Client: The target is FAD assembly factor SdhE: MTASSETETRRKRLLWRATHRGIKEMDLILGGFVVQHLGGFSEDEITDLERIMEIPDQDMLSWATRQAEVPPEHLSPLLTRILAYTP

The starting minibinder is: PPSHLSPADQRDFLIGLDLAEQILSRVRASDNRAQSRVATRLLRIVHAIRATSESQSIKRLSRRAIRILRRNPMPDEDREDLISIFGWFALVA

Here is the predicted structure of the unmutated complex.
Amino acid sequence: MTASSETETRRKRLLWRATHRGIKEMDLILGGFVVQHLGGFSEDEITDLERIMEIPDQDMLSWATRQAEVPPEHLSPLLTRILAYTP
Amino acid sequence: PPSHLSPADQRDFLIGLDLAEQILSRVRASDNRAQSRVATRLLRIVHAIRATSESQSIKRLSRRAIRILRRNPMPDEDREDLISIFGWFALVA
Repeated sequence: MTASSETETRRKRLLWRATHRGIKEMDLILGGFVVQHLGGFSEDEITDLERIMEIPDQDMLSWATRQAEVPPEHLSPLLTRILAYTP
Repeated sequence: PPSHLSPADQRDFLIGLDLAEQILSRVRASDNRAQSRVATRLLRIVHAIRATSESQSIKRLSRRAIRILRRNPMPDEDREDLISIFGWFALVA
């Protein structure tokens, strides 16, 4: 397995997970964003997206709907873009 | 992919097939012989699913893949992703 092949697998895994969350709102926001932007992500953005994917969907939704503030430990430029995405 | 699927679902079906094949190819090439043998069996199922548009065949093959995944060695993260993929195939086919 080459580094390029490993990165391709990571991208496909992220795409699958983003589009098959099982919550319609998260499929639209996270899945829509990832479908549109994943092809242009740097290695660091891929790593950050893997971290973001581990955040519970309910927390993500509470931030996207402004029901709660994003804790500082989760903040990143990529997360900010995701939460601002209009499907 | 099954012909009754929307264009978006047909695209997702192909993405799922490609991801399953990539995961299983990596596991087949690994140093773990037991996992490699299971991956080889599952790759045959992936190829069979890719070769048909018949819904009942896809459902049957997908359920068989899930039974194999639950009863045989596989890295935990890969098992979860593969069950998600084959489960979705069984649902939408």

Consultant: All structures and binding outcomes here are computer predictions, not measurements.

Client: Would changing the binder's Ile15 to Phe and Gln22 to Arg make it better?

Consultant: Probably, yes, and by a wide margin. In the binder's first helix, Ile15 only grazes target Trp16, whereas Phe15 lies against target Lys12, Leu15 and Trp16. Arg22 keeps glutamine's contact with target Lys12, despite their like charges, and adds a salt bridge to target Glu8. Binder Asp18 also gains a bridge to that lysine, while binder Asp81 stops packing against target Arg13. Broader nonpolar contact and new charge pairs may both help. Both mutations carry forward.

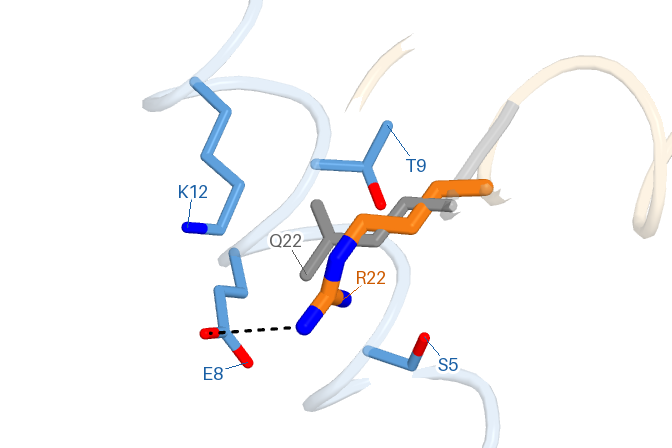
Binder Gln22 to Arg, with the old side chain gray, the new one orange, and target Ser5, Glu8, Thr9 and Lys12 blue. Throughout, dashed lines are the polar contacts of just the one model drawn; the description keeps to bonds found in a majority of the models.

Client: Does the mutant with Arg26 to Asp and Asp81 to Phe bind more poorly than the best design so far?

Consultant: Yes, predicted binding is far poorer, with no reliable placement on the target. Replacing binder Arg26 removes a positive charge near target Arg13, but phenylalanine cannot reproduce the salt bridges from Asp81, in the binder's fourth helix, to target Arg13 and Arg17. That loss may outweigh any relief from repulsion.

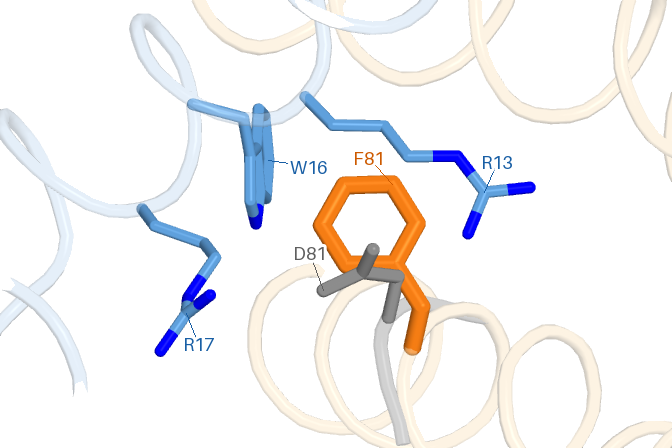
Binder Asp81 to Phe, with target Arg13, Trp16 and Arg17.

Client: Is Ile23 to Met with Ile85 to Arg an upgrade?

Consultant: No, it's a steep predicted downgrade. Binder Ile23 rests against target Arg13, and binder Ile85 against target Trp16. The mutant's contacts are uncertain, but a long, charged arginine may fit badly where a compact hydrocarbon meets the tryptophan.

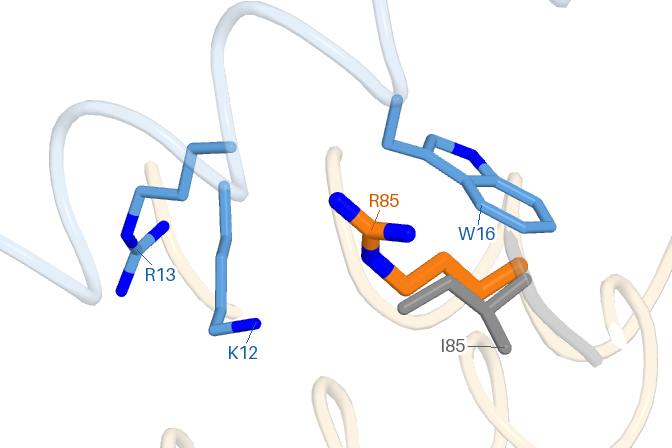
Binder Ile85 to Arg, overlaid on the earlier pose, with target Lys12, Arg13 and Trp16.

Client: Do Leu19 to Lys and Arg22 to His reduce the binder's hold?

Consultant: Yes, the modelled hold is greatly reduced, and no clear binding arrangement emerges. Binder Leu19 nestles among target Lys12, Arg13 and Trp16, so lysine would bring positive charge beside two positive residues. Histidine, shorter than arginine and mostly neutral, probably also forfeits the bridge to target Glu8.

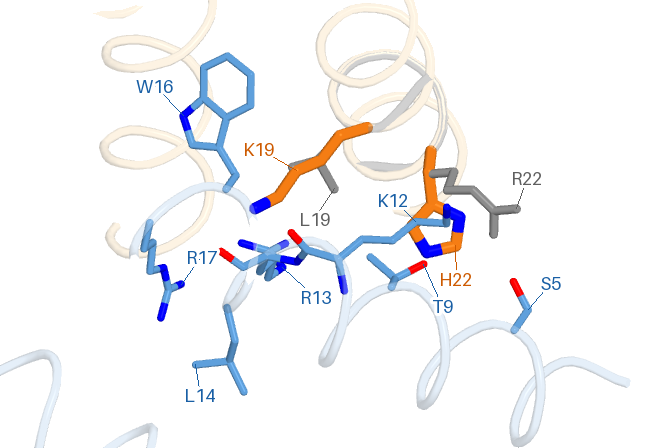
Binder Leu19 to Lys and Arg22 to His, overlaid on the earlier pose, with target residues including Lys12, Arg13 and Trp16.

Client: How's binding affected by Gly16 to Val and Asp78 to Tyr?

Consultant: Very negatively, in the prediction. Binder Gly16 just brushes target Trp16, and binder Asp78 pairs with target Arg13. Valine may crowd the ring, and tyrosine lacks the charge for that pairing, though there is no dependable structure to confirm either explanation.

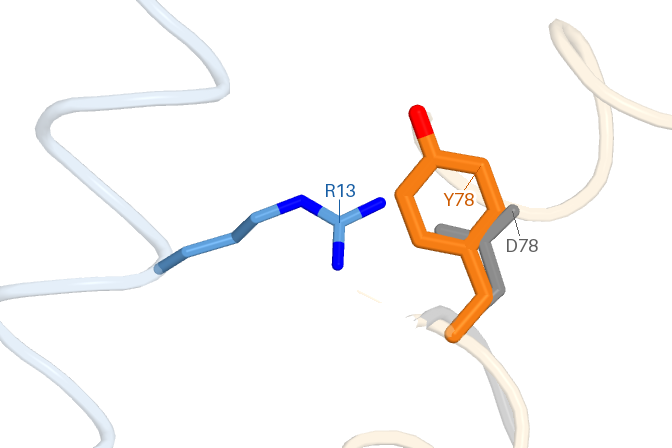
Binder Asp78 to Tyr, overlaid on the earlier pose, with target Arg13.

Client: Would Arg22 to Tyr and Ile23 to Trp make the binder better?

Consultant: Probably not; it looks much worse. Tyr22 hydrogen-bonds to target Thr9 but gives up arginine's contacts with target Glu8 and Lys12. Trp23, like isoleucine, leans on target Arg13. That arginine gains contacts with binder Glu77 and Asp81 but loses binder Leu19, while target Lys12 loses binder Phe15 and Asp18. The gains apparently cannot offset the losses along the first helix.

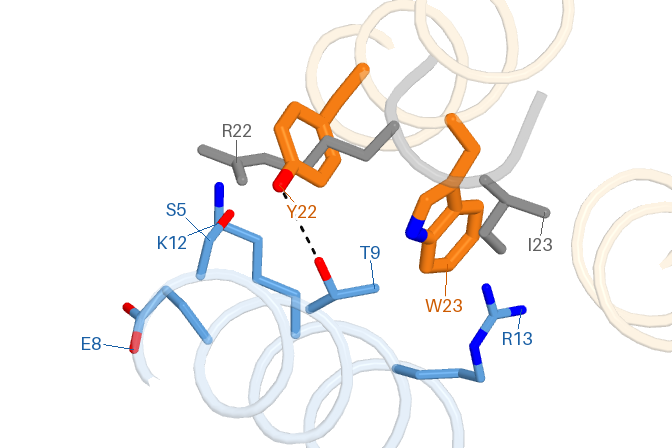
Binder Arg22 to Tyr and Ile23 to Trp, with target Ser5, Glu8, Thr9, Lys12 and Arg13.

Client: Is binding poorer with Asp78 to Glu and Ile85 to Val?

Consultant: Yes, it is expected to be far poorer. Glutamate keeps the charge facing target Arg13 but adds a carbon, while valine removes one beside target Trp16. Exact reach may matter, but without a trustworthy pose, the contacts don't explain so large a drop.

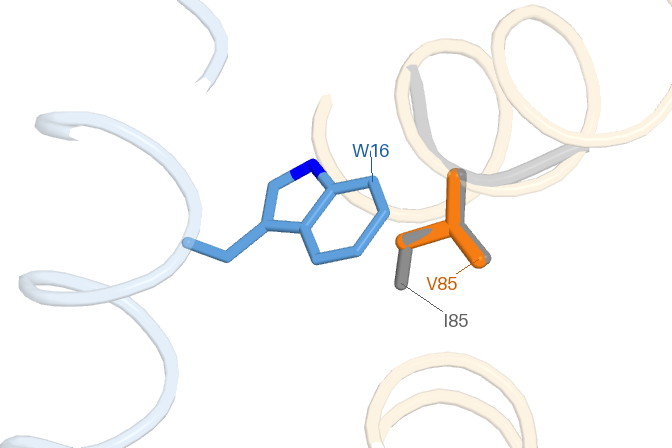
Binder Ile85 to Val, overlaid on the earlier pose, with target Trp16.

Client: Is Ile23 to Asp with Asp78 to Gln an upgrade over the best design so far?

Consultant: No, it's a large computed downgrade, with the binder's position unresolved. Both original residues meet target Arg13, isoleucine through packing and aspartate through charge. An acid at binder position 23 seemingly cannot compensate for giving up that combination.

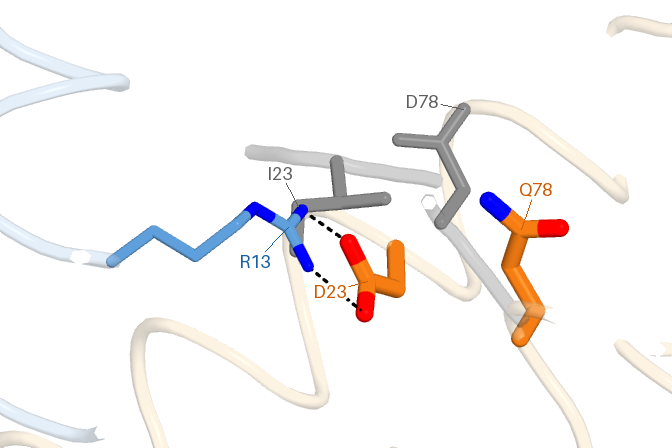
Binder Ile23 to Asp and Asp78 to Gln, with target Arg13.

Client: Do Leu19 to Glu and Trp88 to Ser loosen the hold?

Consultant: Yes, the predicted hold is much looser, and no convincing complex forms. Binder Trp88 covers target Trp16 and His20, a surface serine is probably too small to span. Glutamate also replaces leucine's nonpolar contact with that same target tryptophan.

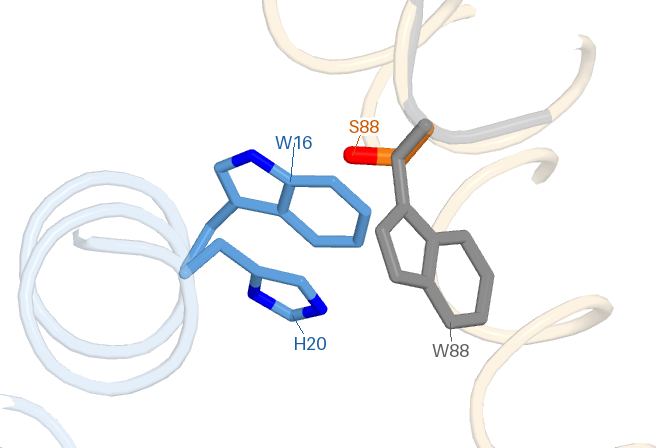
Binder Trp88 to Ser, overlaid on the earlier pose, with target Trp16 and His20.

Client: How's binding affected when Leu19 to Glu comes with Asp81 to Glu instead?

Consultant: Negatively: computed binding falls sharply, leaving the new contacts unknown. An acid might seem suited to target Lys12 and Arg13, but their long side chains also offer hydrocarbon surface, which may favor leucine. Lengthening binder Asp81 could also misalign its bridges to target Arg13 and Arg17.

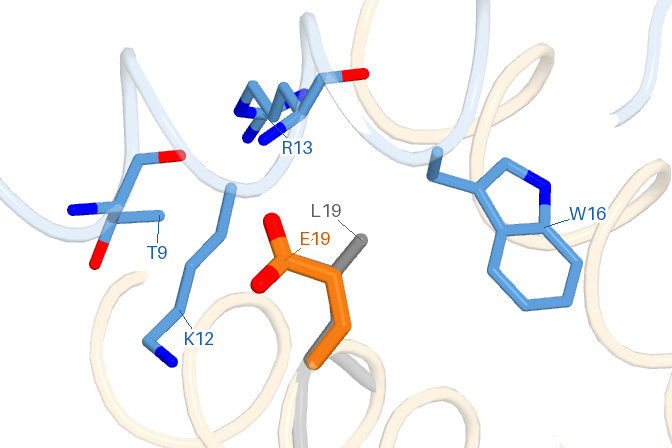
Binder Leu19 to Glu, overlaid on the earlier pose, with target Thr9, Lys12, Arg13 and Trp16.

Client: Would Arg22 to Leu and Ile23 to Ala improve the binder?

Consultant: Probably not; it looks far worse and cannot be placed with confidence. Leucine cannot form arginine's salt bridge to target Glu8, and alanine likely falls short of target Arg13, which isoleucine reaches.

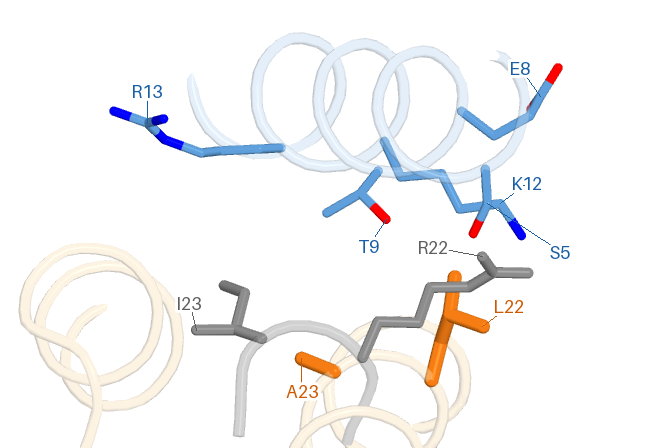
Binder Arg22 to Leu and Ile23 to Ala, with target residues including Glu8, Lys12 and Arg13.

Client: Does the mutant with Gly16 to Trp and Arg22 to His bind more poorly?

Consultant: Yes, far more poorly by prediction, with no settled geometry. A bulky ring replacing the binder's glycine could collide with target Trp16, and histidine again probably sacrifices the pairing with target Glu8.

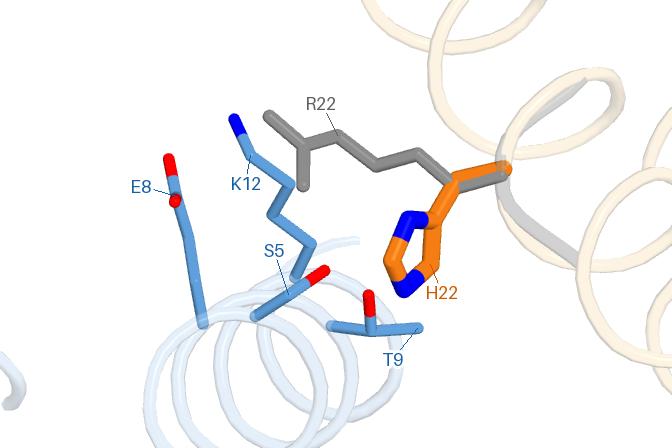
Binder Arg22 to His, overlaid on the earlier pose, with target Ser5, Glu8, Thr9 and Lys12.

Client: Is Phe15 to Tyr with Asp81 to Thr an upgrade?

Consultant: No, it's a major predicted downgrade. Tyrosine adds a hydroxyl where binder Phe15 meets target Lys12, Leu15 and Trp16, and threonine removes the charge that pairs with target Arg13 and Arg17. Either could hurt, and the structure is too uncertain to say which.

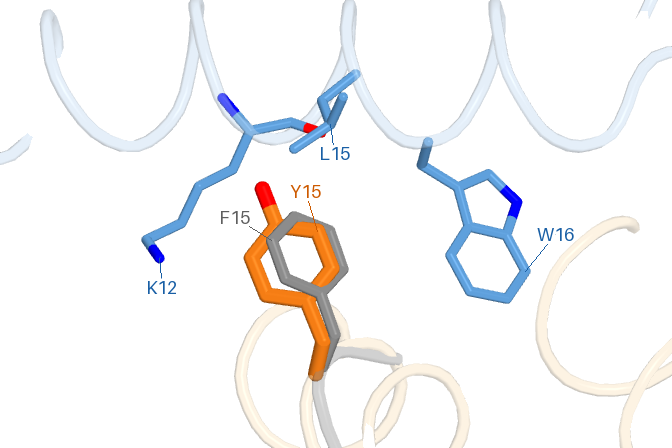
Binder Phe15 to Tyr, overlaid on the earlier pose, with target Lys12, Leu15 and Trp16.

Client: Do Asp78 to Ser and Asp81 to Glu reduce the hold?

Consultant: Yes, the expected hold is much reduced, with no credible docking. Both binder aspartates bridge to target Arg13, and Asp81 also to target Arg17. Removing one charge and shifting the other plausibly disrupts this network.

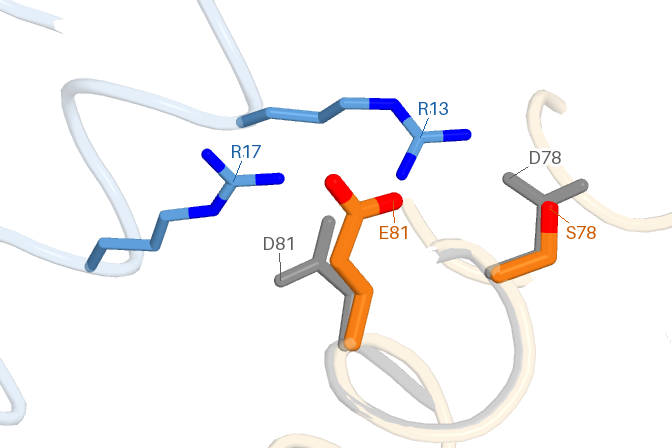
Binder Asp78 to Ser and Asp81 to Glu, overlaid on the earlier pose, with target Arg13 and Arg17.

Client: How's binding affected by Phe15 to Glu and Leu19 to Val?

Consultant: Very negatively, as modelled. Both original residues press against target Lys12 and Trp16. The new arrangement is unclear, but swapping a ring for an acid and shortening its neighbor would likely strip away much of that nonpolar cover.

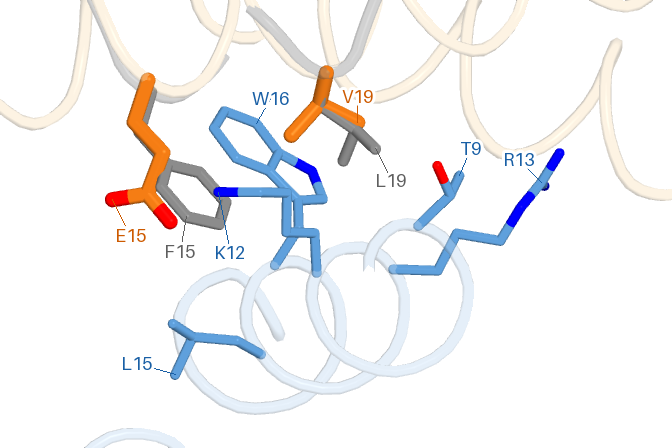
Binder Phe15 to Glu and Leu19 to Val, overlaid on the earlier pose, with target residues including Lys12, Leu15 and Trp16.

Client: Would Asp12 to Ser and Glu80 to Arg make the binder better?

Consultant: Probably, yes. Binder Ser12, like the aspartate, only skims target Trp16 and His20. In the binder's fourth helix, Glu80 has no consistent target partner, whereas Arg80 forms a salt bridge to target Glu54, despite lying near the positive target Arg17. That bridge is a plausible source of the gain, although serine may contribute. Both mutations are kept.

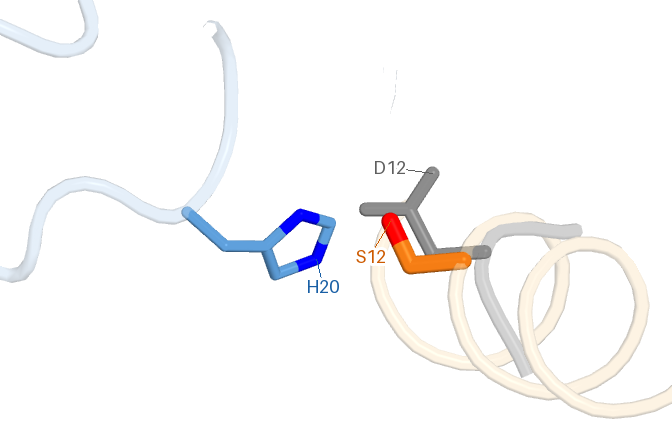
Binder Asp12 to Ser, with target His20.

Client: Which design is best overall?

Consultant: The one combining Asp12 to Ser, Ile15 to Phe, Gln22 to Arg and Glu80 to Arg. It ranks far above the start and has a confidently predicted interface: PPSHLSPADQRSFLFGLDLAERILSRVRASDNRAQSRVATRLLRIVHAIRATSESQSIKRLSRRAIRILRRNPMPDEDRRDLISIFGWFALVA

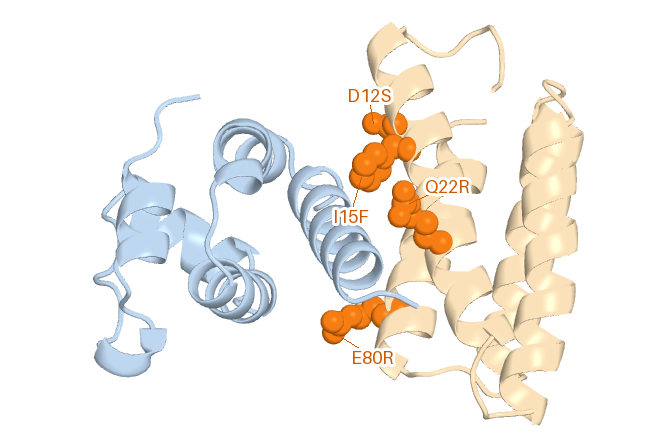
The final complex, with the target pale blue, the binder pale orange and side chains that differ from the start as orange spheres.

Client: What does this target want from a binder?

Consultant: The predictions favor nonpolar and aromatic side chains around target Trp16: binder Phe15, Leu19, Ile85 and Trp88, with Ser84 supplying a hydrogen bond and Gly16 apparently leaving room. Binder Ile23 extends the packing to target Arg13.

Around that patch, they favor complementary charges. Binder Glu77, Asp78 and Asp81 engage the target's Arg13 and Arg17 pair, binder Asp18 meets target Lys12, and binder Arg22 and Arg80 reach target Glu8 and Glu54, respectively.

They disfavor charged or smaller residues in the nonpolar patch, bulk at binder position 16, and replacing binder Arg22, Asp78 or Asp81, even with glutamate for aspartate. Because the mutations come in pairs, each preference at a single position remains an inference.